# Shaping a minibinder for a Fusobacterium methyltransferase

The binder covers a short helix and the adjoining loop on methylated-DNA--[protein]-cysteine S-methyltransferase from Fusobacterium, a surface that mixes aromatic, aliphatic and charged side chains.

Target: MLKNKYYKSPIGVINILYSEEGIFKITLVENVPIDYYFEERKNDLGDKVISELKEYFNGQRKDFDLPLIIQGTDFQRAVWEELRKINYGEIKTYSDIAKNIGKPNVCRAVGNANNKNPFMIVIPCHRVVGKNKNSGGYAFGVDIRDKLLELEKLNK

Starting binder, with 64 residues in three helices: SESFMSNFSPEQQAKVRRLIRALKGMKLGDEISDELRASVRDLARELAGIPGFDKEEFYRFLLQ

Folding the sequences together gives this model.
């Protein structure tokens, strides 16, 4: 059964979609649903995600130990797996990613796959720079990617 | 408001007022205790038998 948990983070409300088998999505949402506020809460995988995200935002966690259920095209999965190799506090370009997956001429397609990353922060799409970031990542009038990169720079 | 509770019994209205006081004593963003959450859900379940009762409207009423 799919479950949701919500974490009011320094960059906004993070929604975690998960089951007993693993995590399906980590993304920003506008608000915590009112029904969730009074929902019975059990300590489960969702709490592990929140705990690791809290440690990340405190500057204490650089890598995540979370069971992701990654669903996407073969190309998307290749891009996302390459993103997972980018170390904390490091930056790559879309061209770097395209080269690393053996398809050096697909930078635009890499950018599109990066923007469709289902696991914000945990798959570090914020560590890739260059292409247009008009989807999902802008909150509070400042690029969320810039906030995450600054956090990592200060704590590397 | 008073009109929201007009179909509740006096005992139910007292329970609602007690929950409002408990929730107002908490800071915005504070975690609600499991006990308080359970009390809110239990009262919502009791009130669900009243014609026209809406759970989301009730939750909004509590959190004004």
């Amino acid at each position: 059964m799919l479950k949701n948990k919500y974490y009011k983070s320094p960059i906004g409300v993070i929604n975690i979609l998960y089951s007993e088998e693993g995590i399906f999505k980590i993304t920003l949402v506008e608000n915590v649903p009112i029904d969730y506020y009074f929902e019975e809460r059990k300590n489960d995988l969702g709490d592990k995600v929140i705990s690791e995200l809290k440690e990340y935002f405190n500057g204490q966690r650089k890598d995540f130990d979370l069971p992701l259920i990654i669903q996407g095209t073969d190309f998307q999965r290749a891009v996302w797996e390459e993103l997972r190799k980018i170390n904390y506090g490091e930056i790559k370009t879309y061209s770097d990613i395209a080269k690393n997956i053996g398809k050096p001429n697909v930078c635009r397609a890499v950018g599109n796959a990066n923007n469709k990353n289902p696991f914000m922060i945990v798959i570090p799409c914020h560590r890739v720079v260059g292409k247009n970031k008009n989807s999902g990542g802008y909150a509070f009038g400042v690029d969320i990617r810039d906030k995450l990169l600054e956090l990592e720079k200060l704590n590397k | 408001s008073e009109s929201f509770m007009s179909n509740f019994s006096p005992e139910q209205q007292a329970k609602v007022r007690r929950l409002i006081r408990a929730l107002k004593g908490m800071k915005l963003g504070d975690e609600i205790s499991d006990e308080l959450r359970a009390s809110v859900r239990d009262l919502a379940r009791e009130l669900a038998g009243i014609p026209g009762f809406d759970k989301e409207e009730f939750y909004r009423f509590l959190l004004q």

The target helix presents I34, D35, Y37 and F38, and the loop adds E39, E40 and R41. Every structure and outcome here is computed, with nothing measured in a lab. Mutations are always in the binder, and each design is compared with its parent, the best design so far.

## L23F/R37F

Is L23F/R37F favourable or unfavourable for predicted binding?

Result: Strongly unfavourable. In the parent, both binder residues touch target F38, and R37 also hydrogen-bonds to the backbone of target Y37. Phenylalanine's side chain cannot make that bond, and the rings may crowd F38, but no reliable complex emerges to show this.

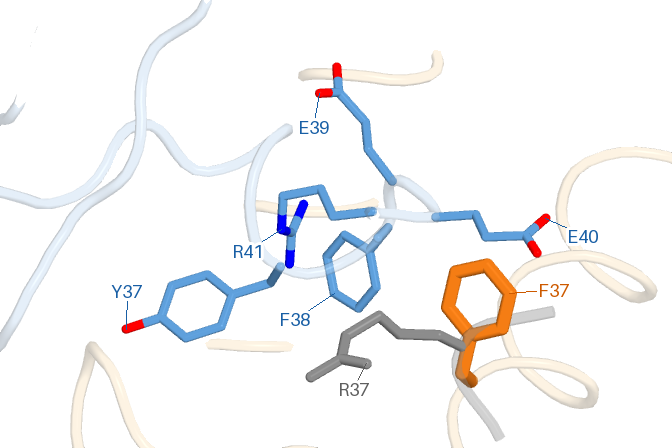
R37F near target Y37, F38 and R41, with the old side chain gray, the new one orange and target residues blue. In every panel, a dashed line is a polar contact in that particular model; a bond that most other predictions lack is treated as absent in the text.

## D30Y/R37I

Does D30Y/R37I sacrifice predicted binding strength?

Result: Yes, a great deal. Binder D30 only grazes target Y37 in the parent, while isoleucine lacks R37's reach and polar tip. With the variant's placement uncertain, either mutation could be responsible.

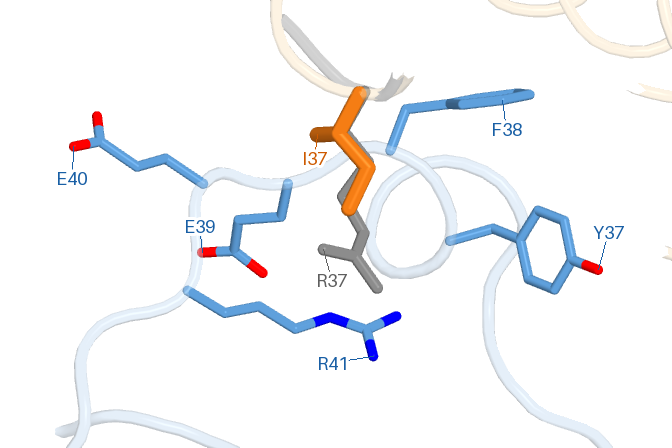
R37I laid onto the parent's pose, near target Y37, F38 and R41.

## L23K/E56V

Is L23K/E56V likely to gain or lose affinity?

Result: It is predicted to lose heavily, with no dependable pose. Valine removes binder E56's negative charge near target D35, but lysine brings a charge where L23 meets target F38, which may cost more.

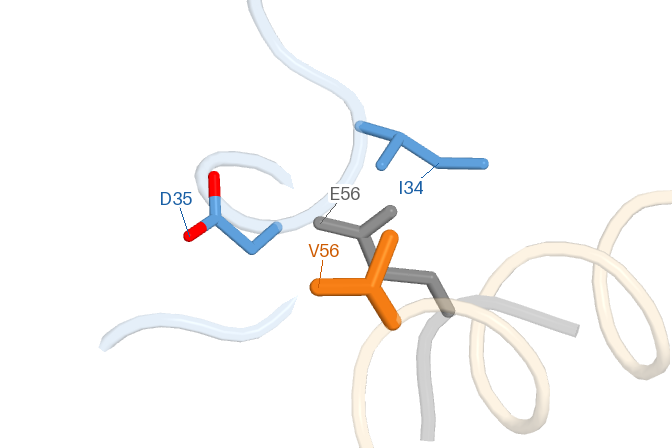
E56V beside target I34 and D35.

## R37Q/Y59L

Should we expect R37Q/Y59L to leave binding intact, or change it?

Result: Change it, much for the worse, as the model cannot settle on a complex. Glutamine is polar but may be too short to replace binder R37. Leucine removes the Y59 ring that lies against target I34, D35 and F38.

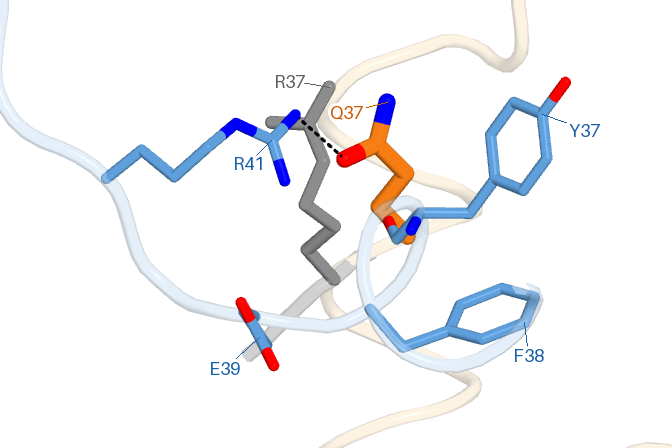
R37Q near target Y37, F38 and R41.

## R41Y/Y59L

Could R41Y/Y59L give the binder a tighter hold?

Result: No, the predicted hold stays similar, and the parent is kept. Binder Y41 still touches target F38, but trades arginine's hydrogen bond to that residue's backbone for one to target D35. L59 keeps target I34 and F38, while binder M26 reaches target Y37 and binder L28 reaches target Y6 and K8. Leucine can thus serve at 59, which casts suspicion on R37Q in the previous design.

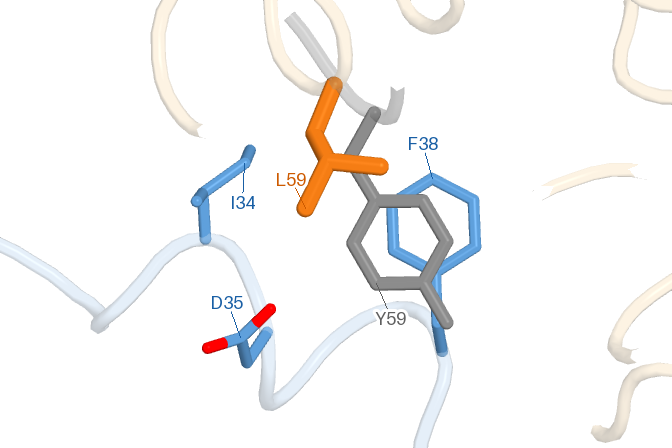
Y59L against target I34, D35 and F38.

## R37V/Y59T

Is R37V/Y59T favourable or unfavourable in the model?

Result: Very unfavourable, leaving no trustworthy pose. Both replacements are short and β-branched, so they probably cover target F38 poorly, and valine cannot donate the hydrogen bond to target Y37.

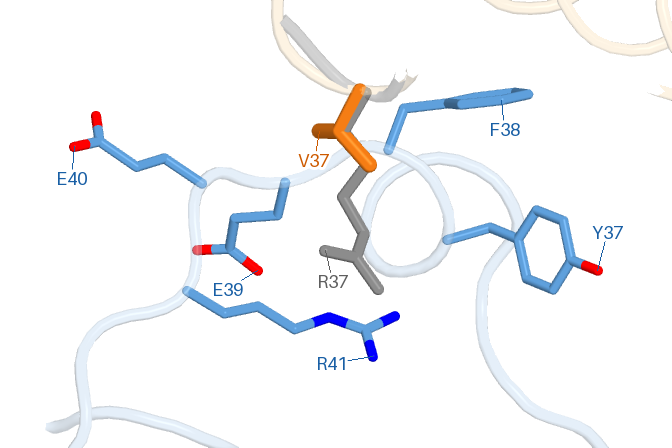
R37V laid onto the parent's pose, near target Y37, F38 and R41.

## V40I/L63Q

Does V40I/L63Q give up computed binding strength?

Result: Yes, severely, and the docking becomes uncertain. Isoleucine adds bulk where binder V40 meets target F38. Glutamine puts a polar amide where L63 rests on target I34, Y37 and F38, plausibly a poor match for that oily patch.

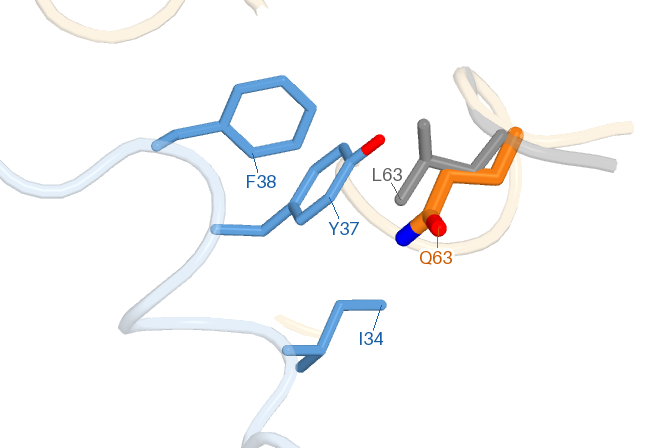
L63Q laid onto the parent's pose, near target I34, Y37 and F38.

## L23A/L63V

Would L23A/L63V be expected to gain or lose affinity?

Result: A large loss is predicted. Both binder leucines touch target F38, and shortening them may leave its pocket too loose, although no firm structure confirms it.

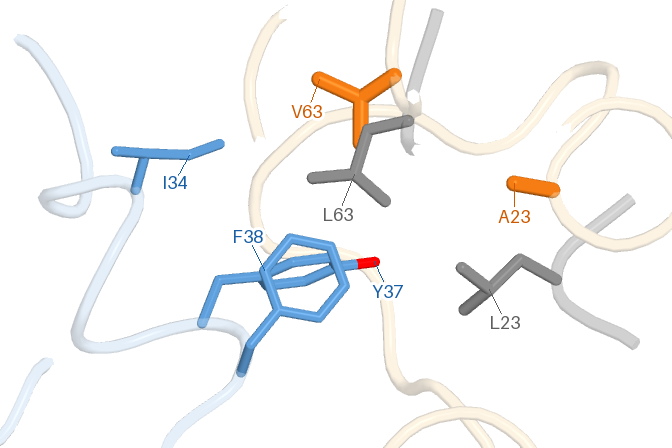
L63V and L23A around target I34, Y37 and F38.

## R60W/L63R

Should R60W/L63R preserve predicted binding, or alter it?

Result: Alter it, sharply for the worse, with no credible pose. Tryptophan adds bulk where binder R60 touches target I34. Arginine at 63 brings charge to the hydrophobic patch, another possible cause.

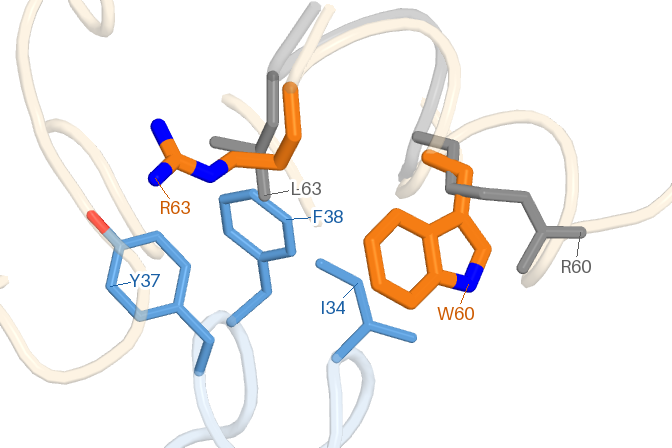
L63R and R60W near target I34, Y37 and F38.

## R37Y/R41W

Could R37Y/R41W tighten the modelled hold?

Result: No, it is far looser, and the binder finds no definite position. The parent's two arginines hydrogen-bond to the backbone of target Y37 and F38. Stiff rings probably struggle to replace both at once.

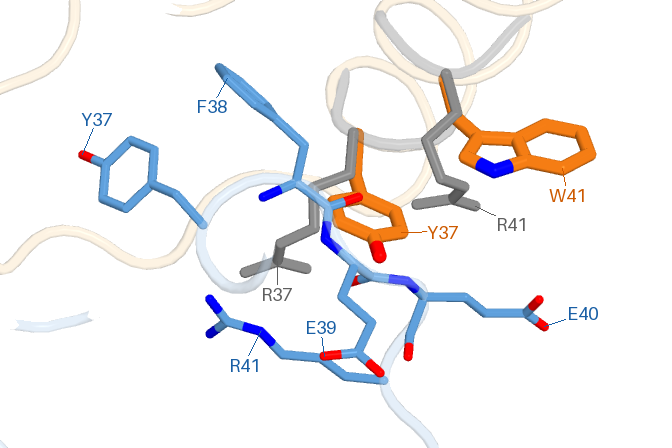
R37Y and R41W laid onto the parent's pose, along target Y37 to R41.

## V40A/R60E

Is V40A/R60E favourable or unfavourable for computed binding?

Result: Neither; it looks neutral, so the parent stays. Binder A40 still touches target F38, E60 still touches target I34, and binder L62 now meets F38. The contact at 60 presumably depends more on the side chain's carbon stem than on its charge.

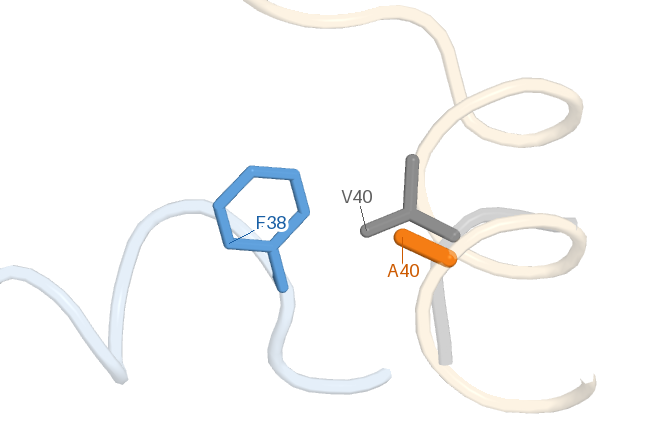
V40A beside target F38.

## I32V/K55R/Y59V

Does I32V/K55R/Y59V cost binding strength?

Result: Yes, the predicted cost is large, and no pose is convincing. Binder K55 scarcely reaches target D35, and arginine retains its charge. The valines are likelier causes, trimming I32 against target Y37 and F38, and Y59 against target I34 and F38.

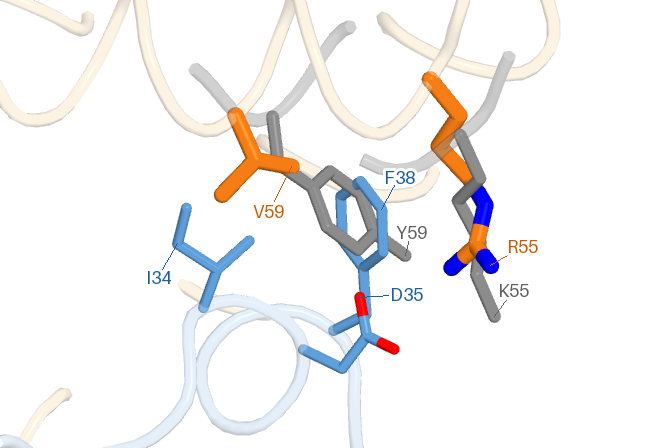
Y59V and K55R near target I34, D35 and F38.

## V40A/R41S

Is affinity likely to rise or fall with V40A/R41S?

Result: It is predicted to fall steeply, with no reliable docking. V40A was tolerated alongside R60E, which points toward R41S. Serine is probably too short to reproduce binder R41's contacts with target F38, E39 and E40.

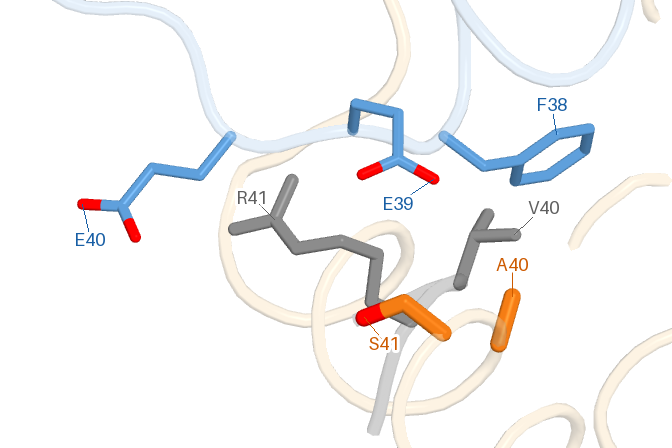
R41S and V40A near target F38, E39 and E40.

## S6K/G29P

Should we expect S6K/G29P to leave binding intact, or change it?

Result: Change it for the better in the model, making this the new parent. Binder position 6 has no lasting target contact before or after. G29 had none either, but P29 nestles against target K8, V32, Y36 and Y37. Binder L28 gains target K8, while L63 loses target I34. Proline plausibly helps by widening the interface and stiffening its loop, though it is not tested alone.

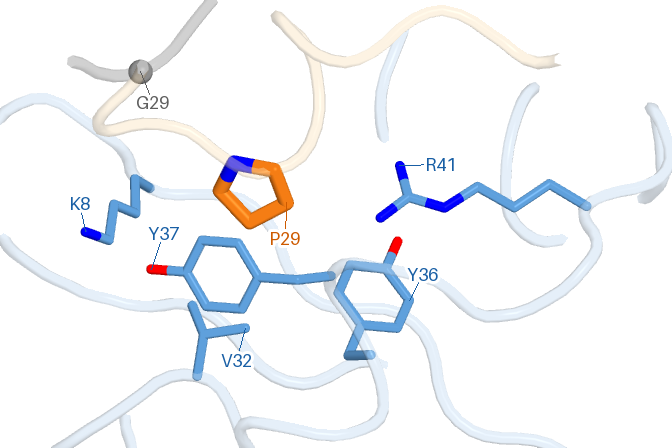
G29P near target K8, V32, Y36 and Y37, with the old binder laid onto the new pose.

## L28I/L63P

Could L28I/L63P strengthen the binder's predicted grip?

Result: No, it weakens greatly, and the pose is unresolved. Isoleucine reshapes the binder residue touching target K8. Proline may distort the end of the third helix, where L63 meets target Y37 and F38.

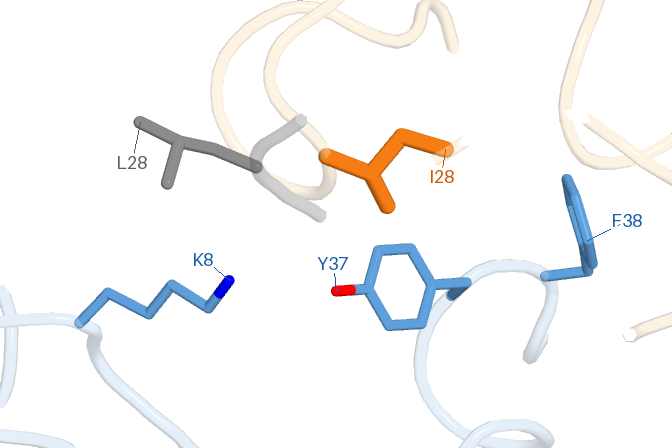
L28I laid onto the parent's pose, near target K8, Y37 and F38.

## R60Y/L63F

Does the model find R60Y/L63F favourable or unfavourable?

Result: Neither, and the parent remains. Binder Y60 touches target I34 as arginine did. F63 keeps target Y37 and F38 and also reaches I34, so a larger hydrophobic residue fits here, without evident benefit.

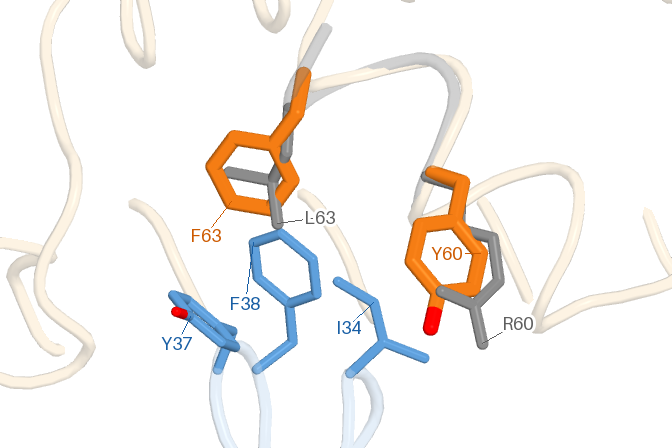
L63F and R60Y against target I34, Y37 and F38.

## K55R/E56K

Does K55R/E56K sacrifice binding strength?

Result: No, predicted strength improves, and both mutations are carried forward. Binder R55 forms a salt bridge with target D35, which lysine hardly reached. K56 keeps target I34 and lies against D35, replacing a like charge with an opposite one. Both suit the aspartate, but their shares cannot be separated.

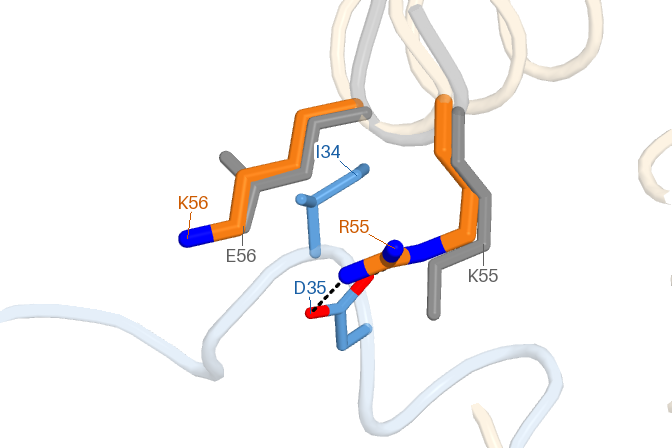
E56K and K55R beside target I34 and D35.

## I32Q/L63F

Is I32Q/L63F likely to gain or lose affinity?

Result: A major loss is predicted, without a dependable complex. Since L63F was accommodated earlier, I32Q is the likelier cause, putting a polar group where binder I32 covers target Y37 and F38.

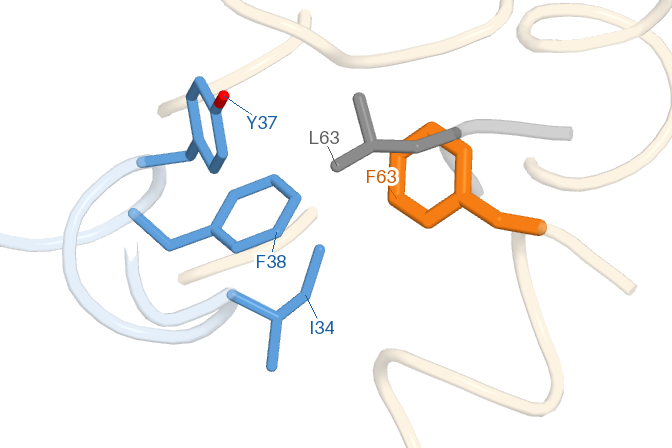
L63F near target I34, Y37 and F38.

## P10G/R18A/L28D

Should P10G/R18A/L28D leave modelled binding intact, or change it?

Result: Change it for the better, and all three are kept. Binder positions 10 and 18 make no persistent target contact in either design. L28 rested on target K8, whereas D28 only brushes K8 and Y37. An acid may suit the nearby lysine, but no salt bridge appears, and the contacts do not explain the gain.

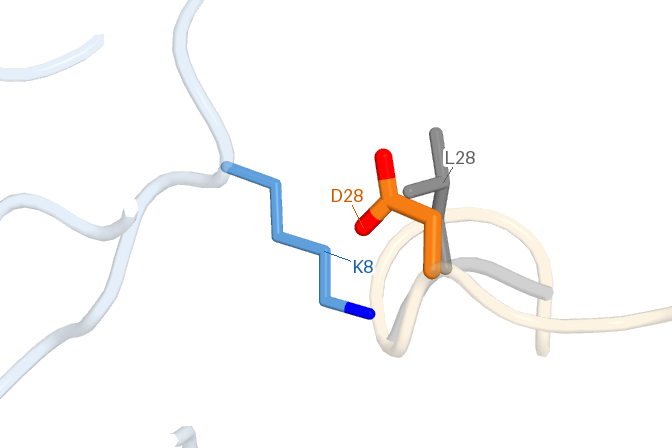
L28D beside target K8.

## What this target wants

The best design combines S6K/P10G/R18A/L28D/G29P/K55R/E56K. Its interface is modelled with confidence, and its predicted binding is far better than the starting binder's.

Final binder: SESFMKNFSGEQQAKVRALIRALKGMKDPDEISDELRASVRDLARELAGIPGFDRKEFYRFLLQ

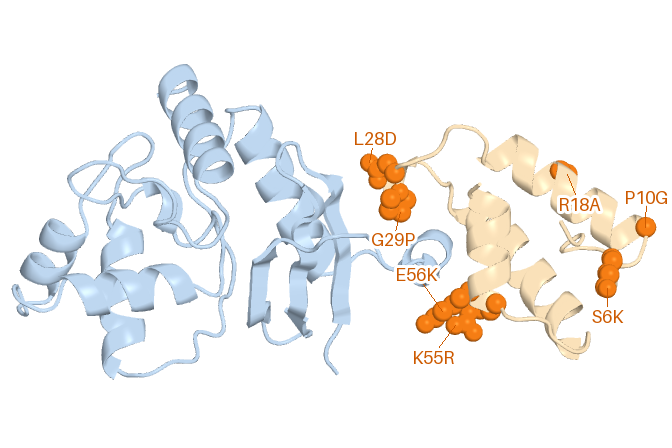
The final complex, with the target pale blue, the binder pale orange and side chains that differ from the start as orange spheres.

The predictions favour a hydrophobic pocket around target F38 and the neighbouring Y37, built from binder L23, I32, V40, Y59 and L63. Given suitable partner mutations, A40, L59 and F63 also serve, and position 60 accepts varied side chains against target I34.

They favour long arginines at binder 37 and 41. Every design replacing R37 fares much worse, although it sits near the like-charged target R41 and no longer hydrogen-bonds to target Y37 in the final model. Binder R41 retains its bond to the target F38 backbone, and tyrosine is the only substitute tolerated there.

At the edges, they favour positive residues at binder 55 and 56 facing target D35, and proline at 29 against target K8, V32, Y36 and Y37. In the final model, that binder loop also makes backbone hydrogen bonds from K27 to target K8 and Y37, and a salt bridge from D30 to target R41.

Though the evidence comes from combined mutations, the predictions argue against polar or charged residues at binder 23, 32 and 63, short side chains at 41 and 59, proline at 63, and shrinking several pocket residues together.